Biochemist: What are we starting with?

Structural biologist: An 80-residue helical minibinder against a DUF3793 family protein from Lachnobacterium bovis. All the structures and binding effects here come from computation, not measurement.

Biochemist: So the target sequence is: MSSEIIEILNRRDLKKLELQIIVQCTPVLIRDKSSNLLSVEEKYEKSVVRICKSVFLETFELARFNGKIIFLVYDESIIKEYFSQKENVDVLYKIGYKKGNFEYKLLEFKKRYNVYLKKRDMFPHEMGVFLGYPIEDVVGFIENNGENSLMTGYWKVYADVSFKEKLFKKFDDCQVRILKSYASGKSLIEIVNNDFI

And the starting binder is: PSRELIAAIIAKYTDFLEFIDLPEQKEKFKEVVKRFLELYESGEFEKMSANEVRERMLEIILEVFGEKEGKEPQRYLAFM

The predicted pose of the binder on its target:
Amino acid sequence: MSSEIIEILNRRDLKKLELQIIVQCTPVLIRDKSSNLLSVEEKYEKSVVRICKSVFLETFELARFNGKIIFLVYDESIIKEYFSQKENVDVLYKIGYKKGNFEYKLLEFKKRYNVYLKKRDMFPHEMGVFLGYPIEDVVGFIENNGENSLMTGYWKVYADVSFKEKLFKKFDDCQVRILKSYASGKSLIEIVNNDFI
Amino acid sequence: PSRELIAAIIAKYTDFLEFIDLPEQKEKFKEVVKRFLELYESGEFEKMSANEVRERMLEIILEVFGEKEGKEPQRYLAFM
Repeated sequence: MSSEIIEILNRRDLKKLELQIIVQCTPVLIRDKSSNLLSVEEKYEKSVVRICKSVFLETFELARFNGKIIFLVYDESIIKEYFSQKENVDVLYKIGYKKGNFEYKLLEFKKRYNVYLKKRDMFPHEMGVFLGYPIEDVVGFIENNGENSLMTGYWKVYADVSFKEKLFKKFDDCQVRILKSYASGKSLIEIVNNDFI
Repeated sequence: PSRELIAAIIAKYTDFLEFIDLPEQKEKFKEVVKRFLELYESGEFEKMSANEVRERMLEIILEVFGEKEGKEPQRYLAFM
């Protein structure tokens, strides 16, 4: 059981696309976060979109670089609720985003991220907003230039460590449970739709 | 943390690190992966909490890439 999972995860070619989705996206798969990033080879573009739709997640291409694609994988209702809260989007306005709908904000972030990938001079610190992180941790990251966090787990934590420790443990426990179920022969749809949604 | 969880953390970190810098810094990427796998196979990661594993992996990335060439790898991994 566990040696099979370890062998699959040690493979560099990542032939099992669903395993990449599980490894990279468990927080959004269990609906405890609005979104995750997903990095895959370009040849899997259509397969990623199809698999994510099968578990009711949307995909948005952020970048293509070196034969790979980065997607934002998100739950539409959860991410729109996150963006409906003024405190979560005020960070974006402070760094020059214009007033606009969610789709405008995604396109503006994509533009800024692609400028960063080309020039490598200004990391778009607002990425945590599009990943649905608690806003206090996004603000803390920006204000401290990514340094002096109280804890590092799924993101750098700047407040309320006890809550985030419990949340990260939940993510870790779910990661293992999903991987074990997948190794046992269950499909991603079966695991996600029966056990978590 | 179980060996399965540690392997999943390694796979996630290496996938994103490979995307960001692979063409320009392939030898540094290979060195990071080698150090992760050494700690994995030796059982050292099993002696840490899952968060300590992540922190140690970020330290290794910074050590190998250095400030000048990998000055923001920690920010990428903290957001994954």

How does it sit?

Structural biologist: On the binder's first helix, Leu5 rests against target Asp172, Gln175 and Val176, while Phe16 and Phe19 cover a largely hydrophobic patch around target Ile70. From the third helix, Arg54 forms a salt bridge with target Asp172. The fourth helix sets Arg75, Tyr76 and Phe79 against target Phe123.

Biochemist: Would you expect Phe19Tyr+Tyr76Asn to destabilise the complex?

Structural biologist: Yes, probably severely, and no reliable pose emerges. Phe19 lay against target Phe65, Ile70 and Leu117, and Tyr76 against target Phe123. A hydroxyl may be costly in the first greasy spot, and a small amide may cover the second poorly, but either change could be responsible.

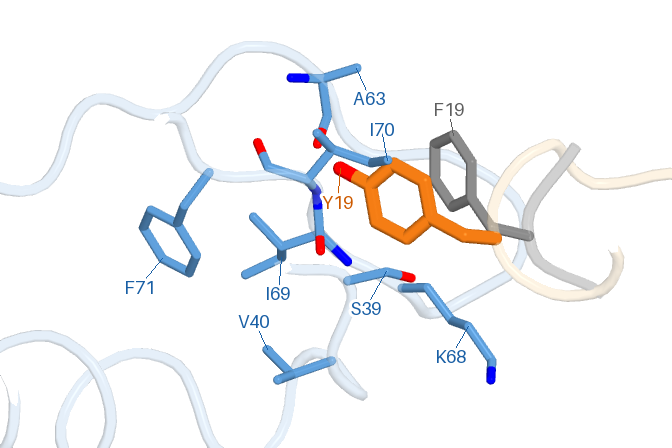
Phe19Tyr laid onto the earlier pose near target Ala63, Lys68 and Ile70, with the old side chain gray, the new one orange and target residues blue. Only one of the repeated predictions is pictured each time, with dashes for its possible hydrogen bonds; a bond that most other predictions lack is treated as absent in the text.

Biochemist: How is binding affected by Leu5Glu+Glu72Lys?

Structural biologist: Very negatively, by the prediction, again without a trustworthy pose. Glutamate in place of Leu5 would put a negative charge beside target Asp172, which plausibly repels it. Lysine at 72 also removes the carboxylate that hydrogen-bonded to target Tyr116.

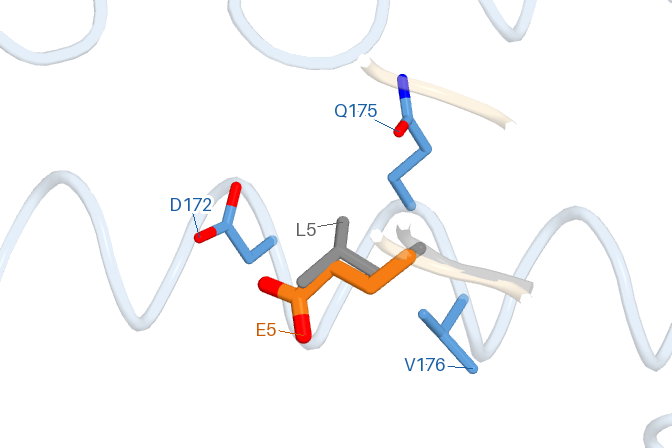
Leu5Glu with target Asp172, Gln175 and Val176.

Biochemist: Should Leu5Phe+Leu58Arg bind worse than the starting design?

Structural biologist: Yes, it is predicted to bind far worse. Phe5 keeps leucine's partners, and Arg58 packs against target Thr152, which leucine only grazed, and hydrogen-bonds to the target's Gly153 backbone. But the binder shifts, and its Phe16 loses target Leu38. The longer or bulkier side chains may fit only by displacing it.

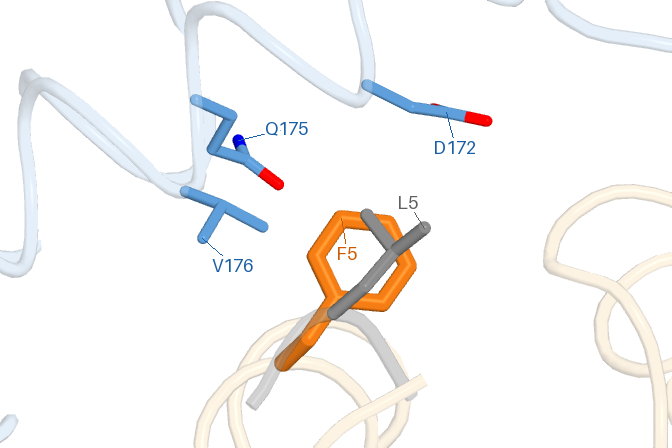
Leu5Phe with target Asp172, Gln175 and Val176.

Biochemist: Would Lys12Tyr+Asn51His make the complex less stable?

Structural biologist: Yes, likely much less. Tyr12 adds target Val23 to lysine's contact with target Gln24, and His51 hydrogen-bonds to target Asp172, where asparagine hardly met the target at all. Meanwhile the pose moves and binder Leu5 loses Asp172, so the new contacts may come at the expense of overall fit.

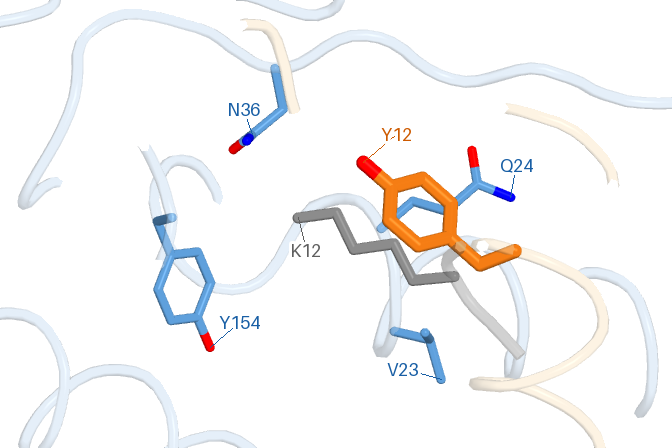
Lys12Tyr with target Val23, Gln24, Asn36 and Tyr154.

Biochemist: What does Thr14Trp+Ala78Asp do to binding?

Structural biologist: It is expected to weaken it greatly. Neither residue at 14 makes steady contact. Ala78 lay against target Lys156, whereas aspartate hydrogen-bonds to target Tyr133 and sits against target Met127 and Leu131, probably poor company for a charge. The binder shifts, pulling its Phe16 off target Gln24 and Leu37.

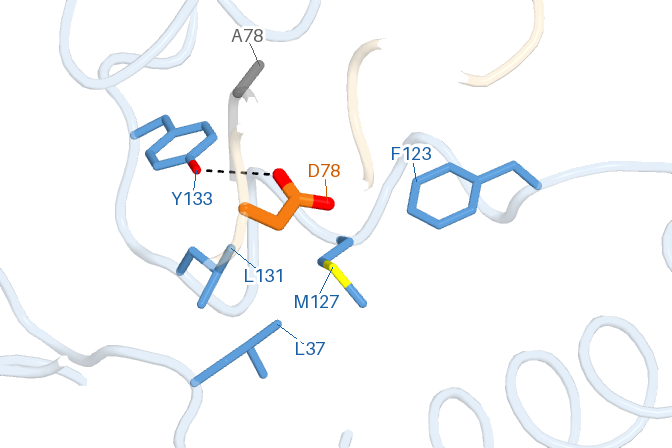
Ala78Asp, with the old binder laid onto the new pose, near target Met127, Leu131 and Tyr133.

Biochemist: In deciding what to keep, should we expect Phe19Ile+Met80Ile to bind worse?

Structural biologist: No, about the same, so the starting design stays. Ile19 gives up target Phe65 and Leu117 but keeps Lys68 and Ile70 and adds Ser39. Position 80 only brushes the target either way. A smaller hydrophobic side chain seems sufficient at 19.

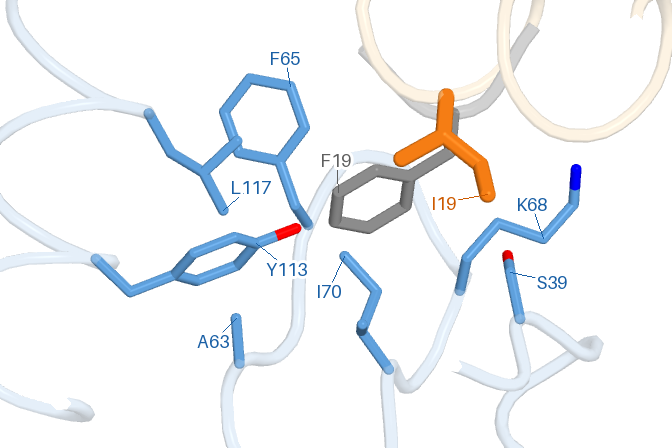
Phe19Ile with target Ser39, Phe65, Lys68, Ile70 and Leu117.

Biochemist: Is Ile20Glu+Arg54Leu likely to destabilise the complex?

Structural biologist: Yes, greatly, and the prediction settles on no dependable pose. Leucine cannot reproduce Arg54's salt bridge to target Asp172 or its hydrogen bond to target Tyr154. Ile20 bonded to target Arg120 through its backbone, which glutamate could also do. That makes the lost arginine my suspect, though it isn't isolated.

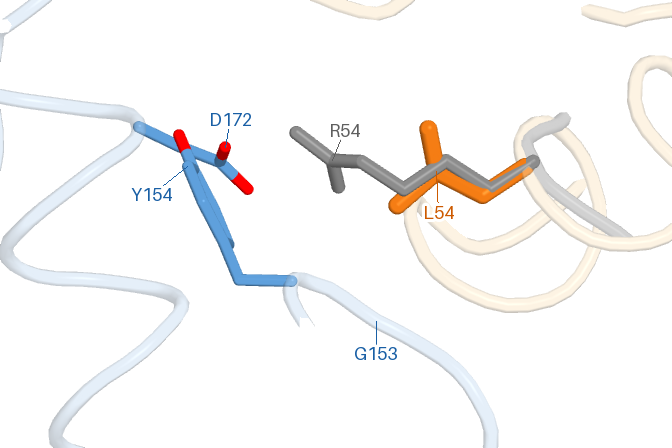
Arg54Leu laid onto the earlier pose, with target Gly153, Tyr154 and Asp172.

Biochemist: How does binding respond to Arg75Pro+Tyr76Leu?

Structural biologist: Hardly at all in the model, and we don't keep it. Pro75 loses arginine's hydrogen bonds to target Asn145 and its packing against target Phe123 and Phe141. Leu76 leaves Phe123 too, though binder Ala78 now reaches it. Those original contacts apparently matter less than they look.

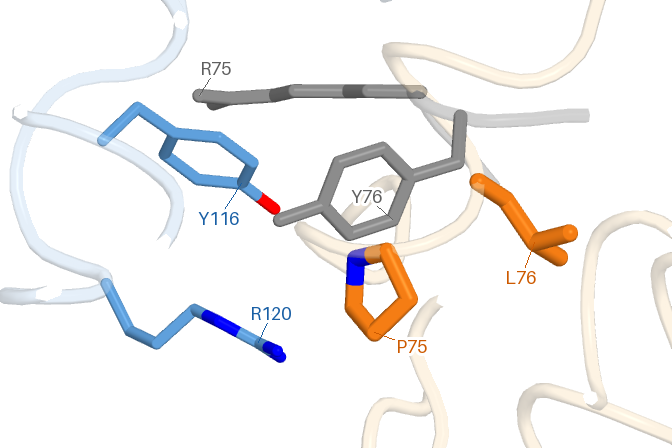
Arg75Pro+Tyr76Leu, with the old binder laid onto the new pose, near target Tyr116 and Arg120.

Biochemist: Should Thr14Val+Pro73Leu bind worse than the starting design?

Structural biologist: No, it should bind better, and it becomes the working design. Threonine had no steady partner, while Val14 packs against target Leu9, and binder Ile20 now packs against target Arg120. Position 73 stays clear of the target, but replacing proline may steady the fourth helix. Either change could be helping.

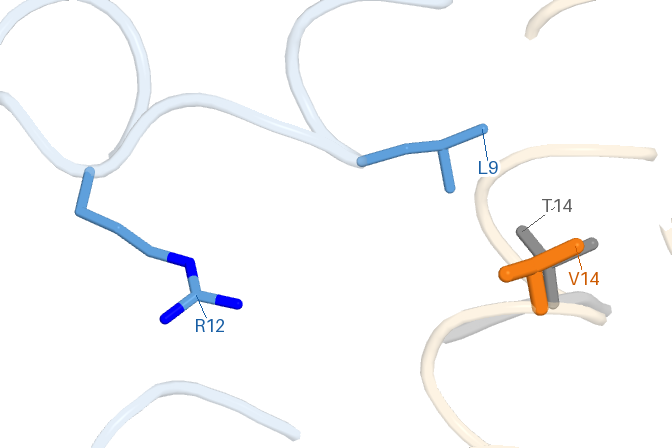
Thr14Val with target Leu9 and Arg12.

Biochemist: On that background, would Asp15Ser+Phe19Ile destabilise the complex?

Structural biologist: No, stability likely stays about the same, and the working design stands. Asp15 hydrogen-bonded to target Gln20 and Gln24 and formed a salt bridge with target Lys68, while serine barely reaches the surface. Ile19 again covers less but holds target Ile70. New contacts, such as binder Arg75 pairing with target Glu147, may compensate.

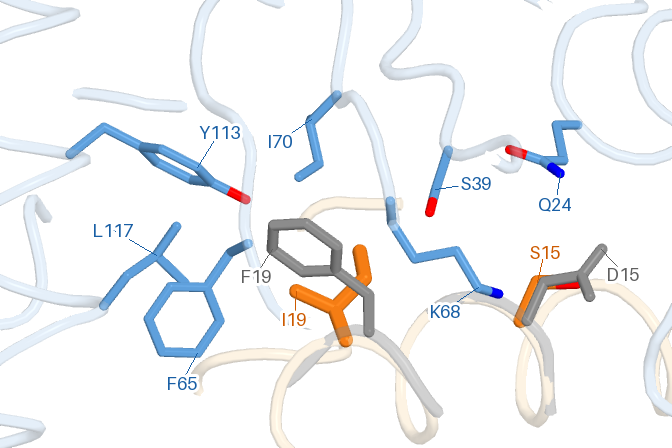
Asp15Ser+Phe19Ile with target Gln24, Ser39, Lys68 and Ile70.

Biochemist: How is binding affected by Asp21Val+Phe79Gln?

Structural biologist: Positively, in the prediction, so both changes join the working design. Loop residue 21 keeps its backbone hydrogen bond to target Asn66. Gln79 retains target Phe123 and Phe141, loses Met127, Gly128 and Leu131, and hydrogen-bonds through its backbone to target Tyr133. Binder Asp15 gains a backbone bond to target Ser39. With packing lost, the contacts don't clearly explain the improvement.

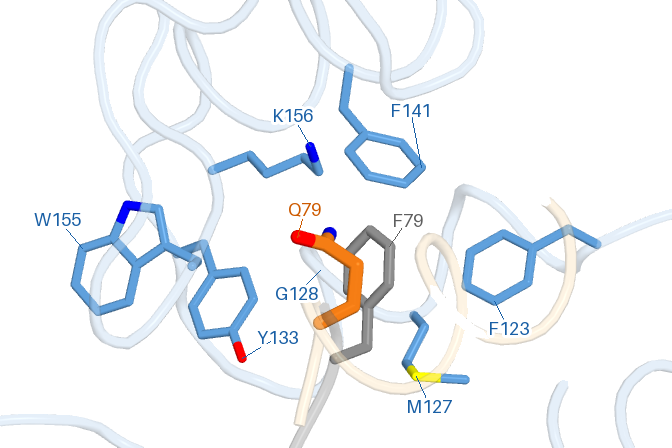
Phe79Gln with target Phe123, Met127, Tyr133 and Phe141.

Biochemist: Should Arg54Tyr+Leu58Lys bind worse than this working design?

Structural biologist: Yes, far worse, according to the model. Tyr54 loses arginine's hold on target Gly153, Tyr154 and Asp172 and only skims target Val23. Lys58 loses leucine's faint touch on target Thr152. The binder moves, and its Leu5 leaves its usual partners. As with leucine at 54, the missing salt bridge is a plausible cause.

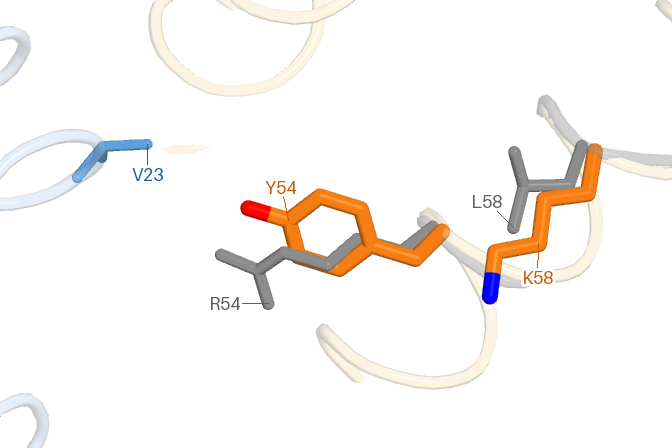
Arg54Tyr+Leu58Lys, with the old binder laid onto the new pose, near target Val23.

Biochemist: Would you expect Ala11Gln+Glu72Asp to destabilise the complex?

Structural biologist: No, stability is likely much the same, so we leave them out. Gln11 packs against target Leu9 and Val23, where alanine only grazed Val23. Asp72, though shorter than glutamate, still hydrogen-bonds to target Tyr116. Binder Asp15 loses its salt bridge to target Lys68, perhaps offsetting the added packing.

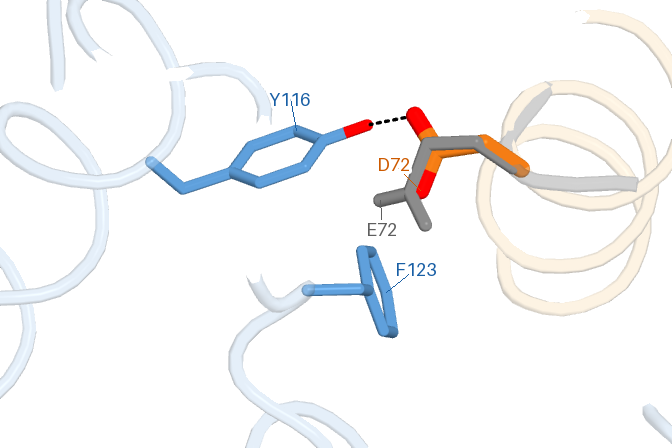
Glu72Asp with target Tyr116 and Phe123.

Biochemist: What happens to binding with Asp15Gly+Phe16His?

Structural biologist: Little is predicted to change, and the working design stays. Gly15 loses aspartate's side-chain bonds but keeps the backbone ones to target Ser39 and Lys68. His16 loses target Ile70, still covers target Leu37 and Leu38, and hydrogen-bonds to target Gln24 and Ser39. A polar ring seems to suit this mixed surface about as well as phenylalanine.

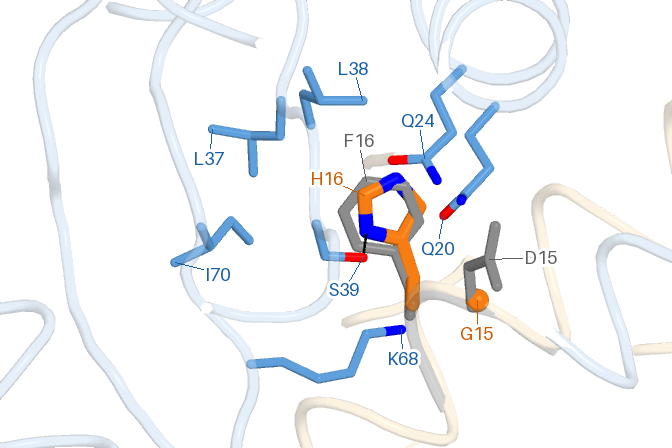
Asp15Gly+Phe16His with target Gln24, Leu37, Leu38, Ser39 and Lys68.

Biochemist: Should Ile20Leu+Leu22Pro bind worse than the working design?

Structural biologist: No, it should bind about equally, and isn't adopted. Both positions lose their packing against target Arg120, and Pro22 merely brushes target Asn66. Leu20 keeps the backbone hydrogen bond to Arg120, so the side-chain packing there appears dispensable.

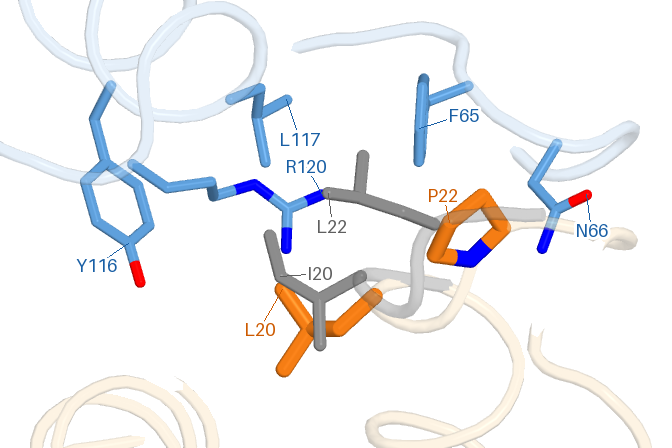
Ile20Leu+Leu22Pro with target Phe65, Asn66 and Arg120.

Biochemist: Which design comes out best overall?

Structural biologist: The one carrying Thr14Val+Pro73Leu+Asp21Val+Phe79Gln. It has a confidently modelled interface and is predicted to bind far better than the start.

Its sequence is: PSRELIAAIIAKYVDFLEFIVLPEQKEKFKEVVKRFLELYESGEFEKMSANEVRERMLEIILEVFGEKEGKELQRYLAQM

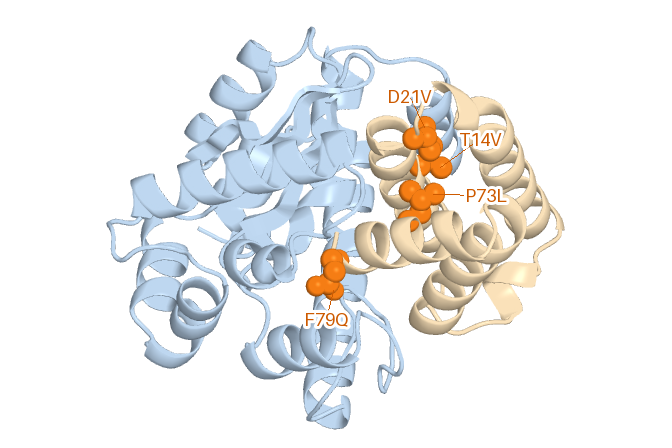
The final complex, with the target pale blue, the binder pale orange and the side chains that differ from the start as orange spheres.

Biochemist: So what does this target want from a binder?

Structural biologist: The predictions favor keeping Leu5 and Arg54 around target Asp172, one for packing and the other for a salt bridge. Every design altering either fared far worse, though always with a second change. They also favor a ring at 16, phenylalanine or histidine, over target Leu37 and Leu38, and a hydrophobic residue at 19, phenylalanine or isoleucine, on target Ile70. Backbone hydrogen bonds from binder positions 15 to 21 line that region, and a carboxylate at 72 suits target Tyr116.

Val14 with Leu73, and Val21 with Gln79, are favored as pairs, while the side chains at 15, 75 and 76 look negotiable. The likely things to avoid are an acid at 5 or 78, a hydroxyl on the ring at 19, and larger residues at 5, 12, 51 or 58, which came with a displaced binder even when they made new contacts.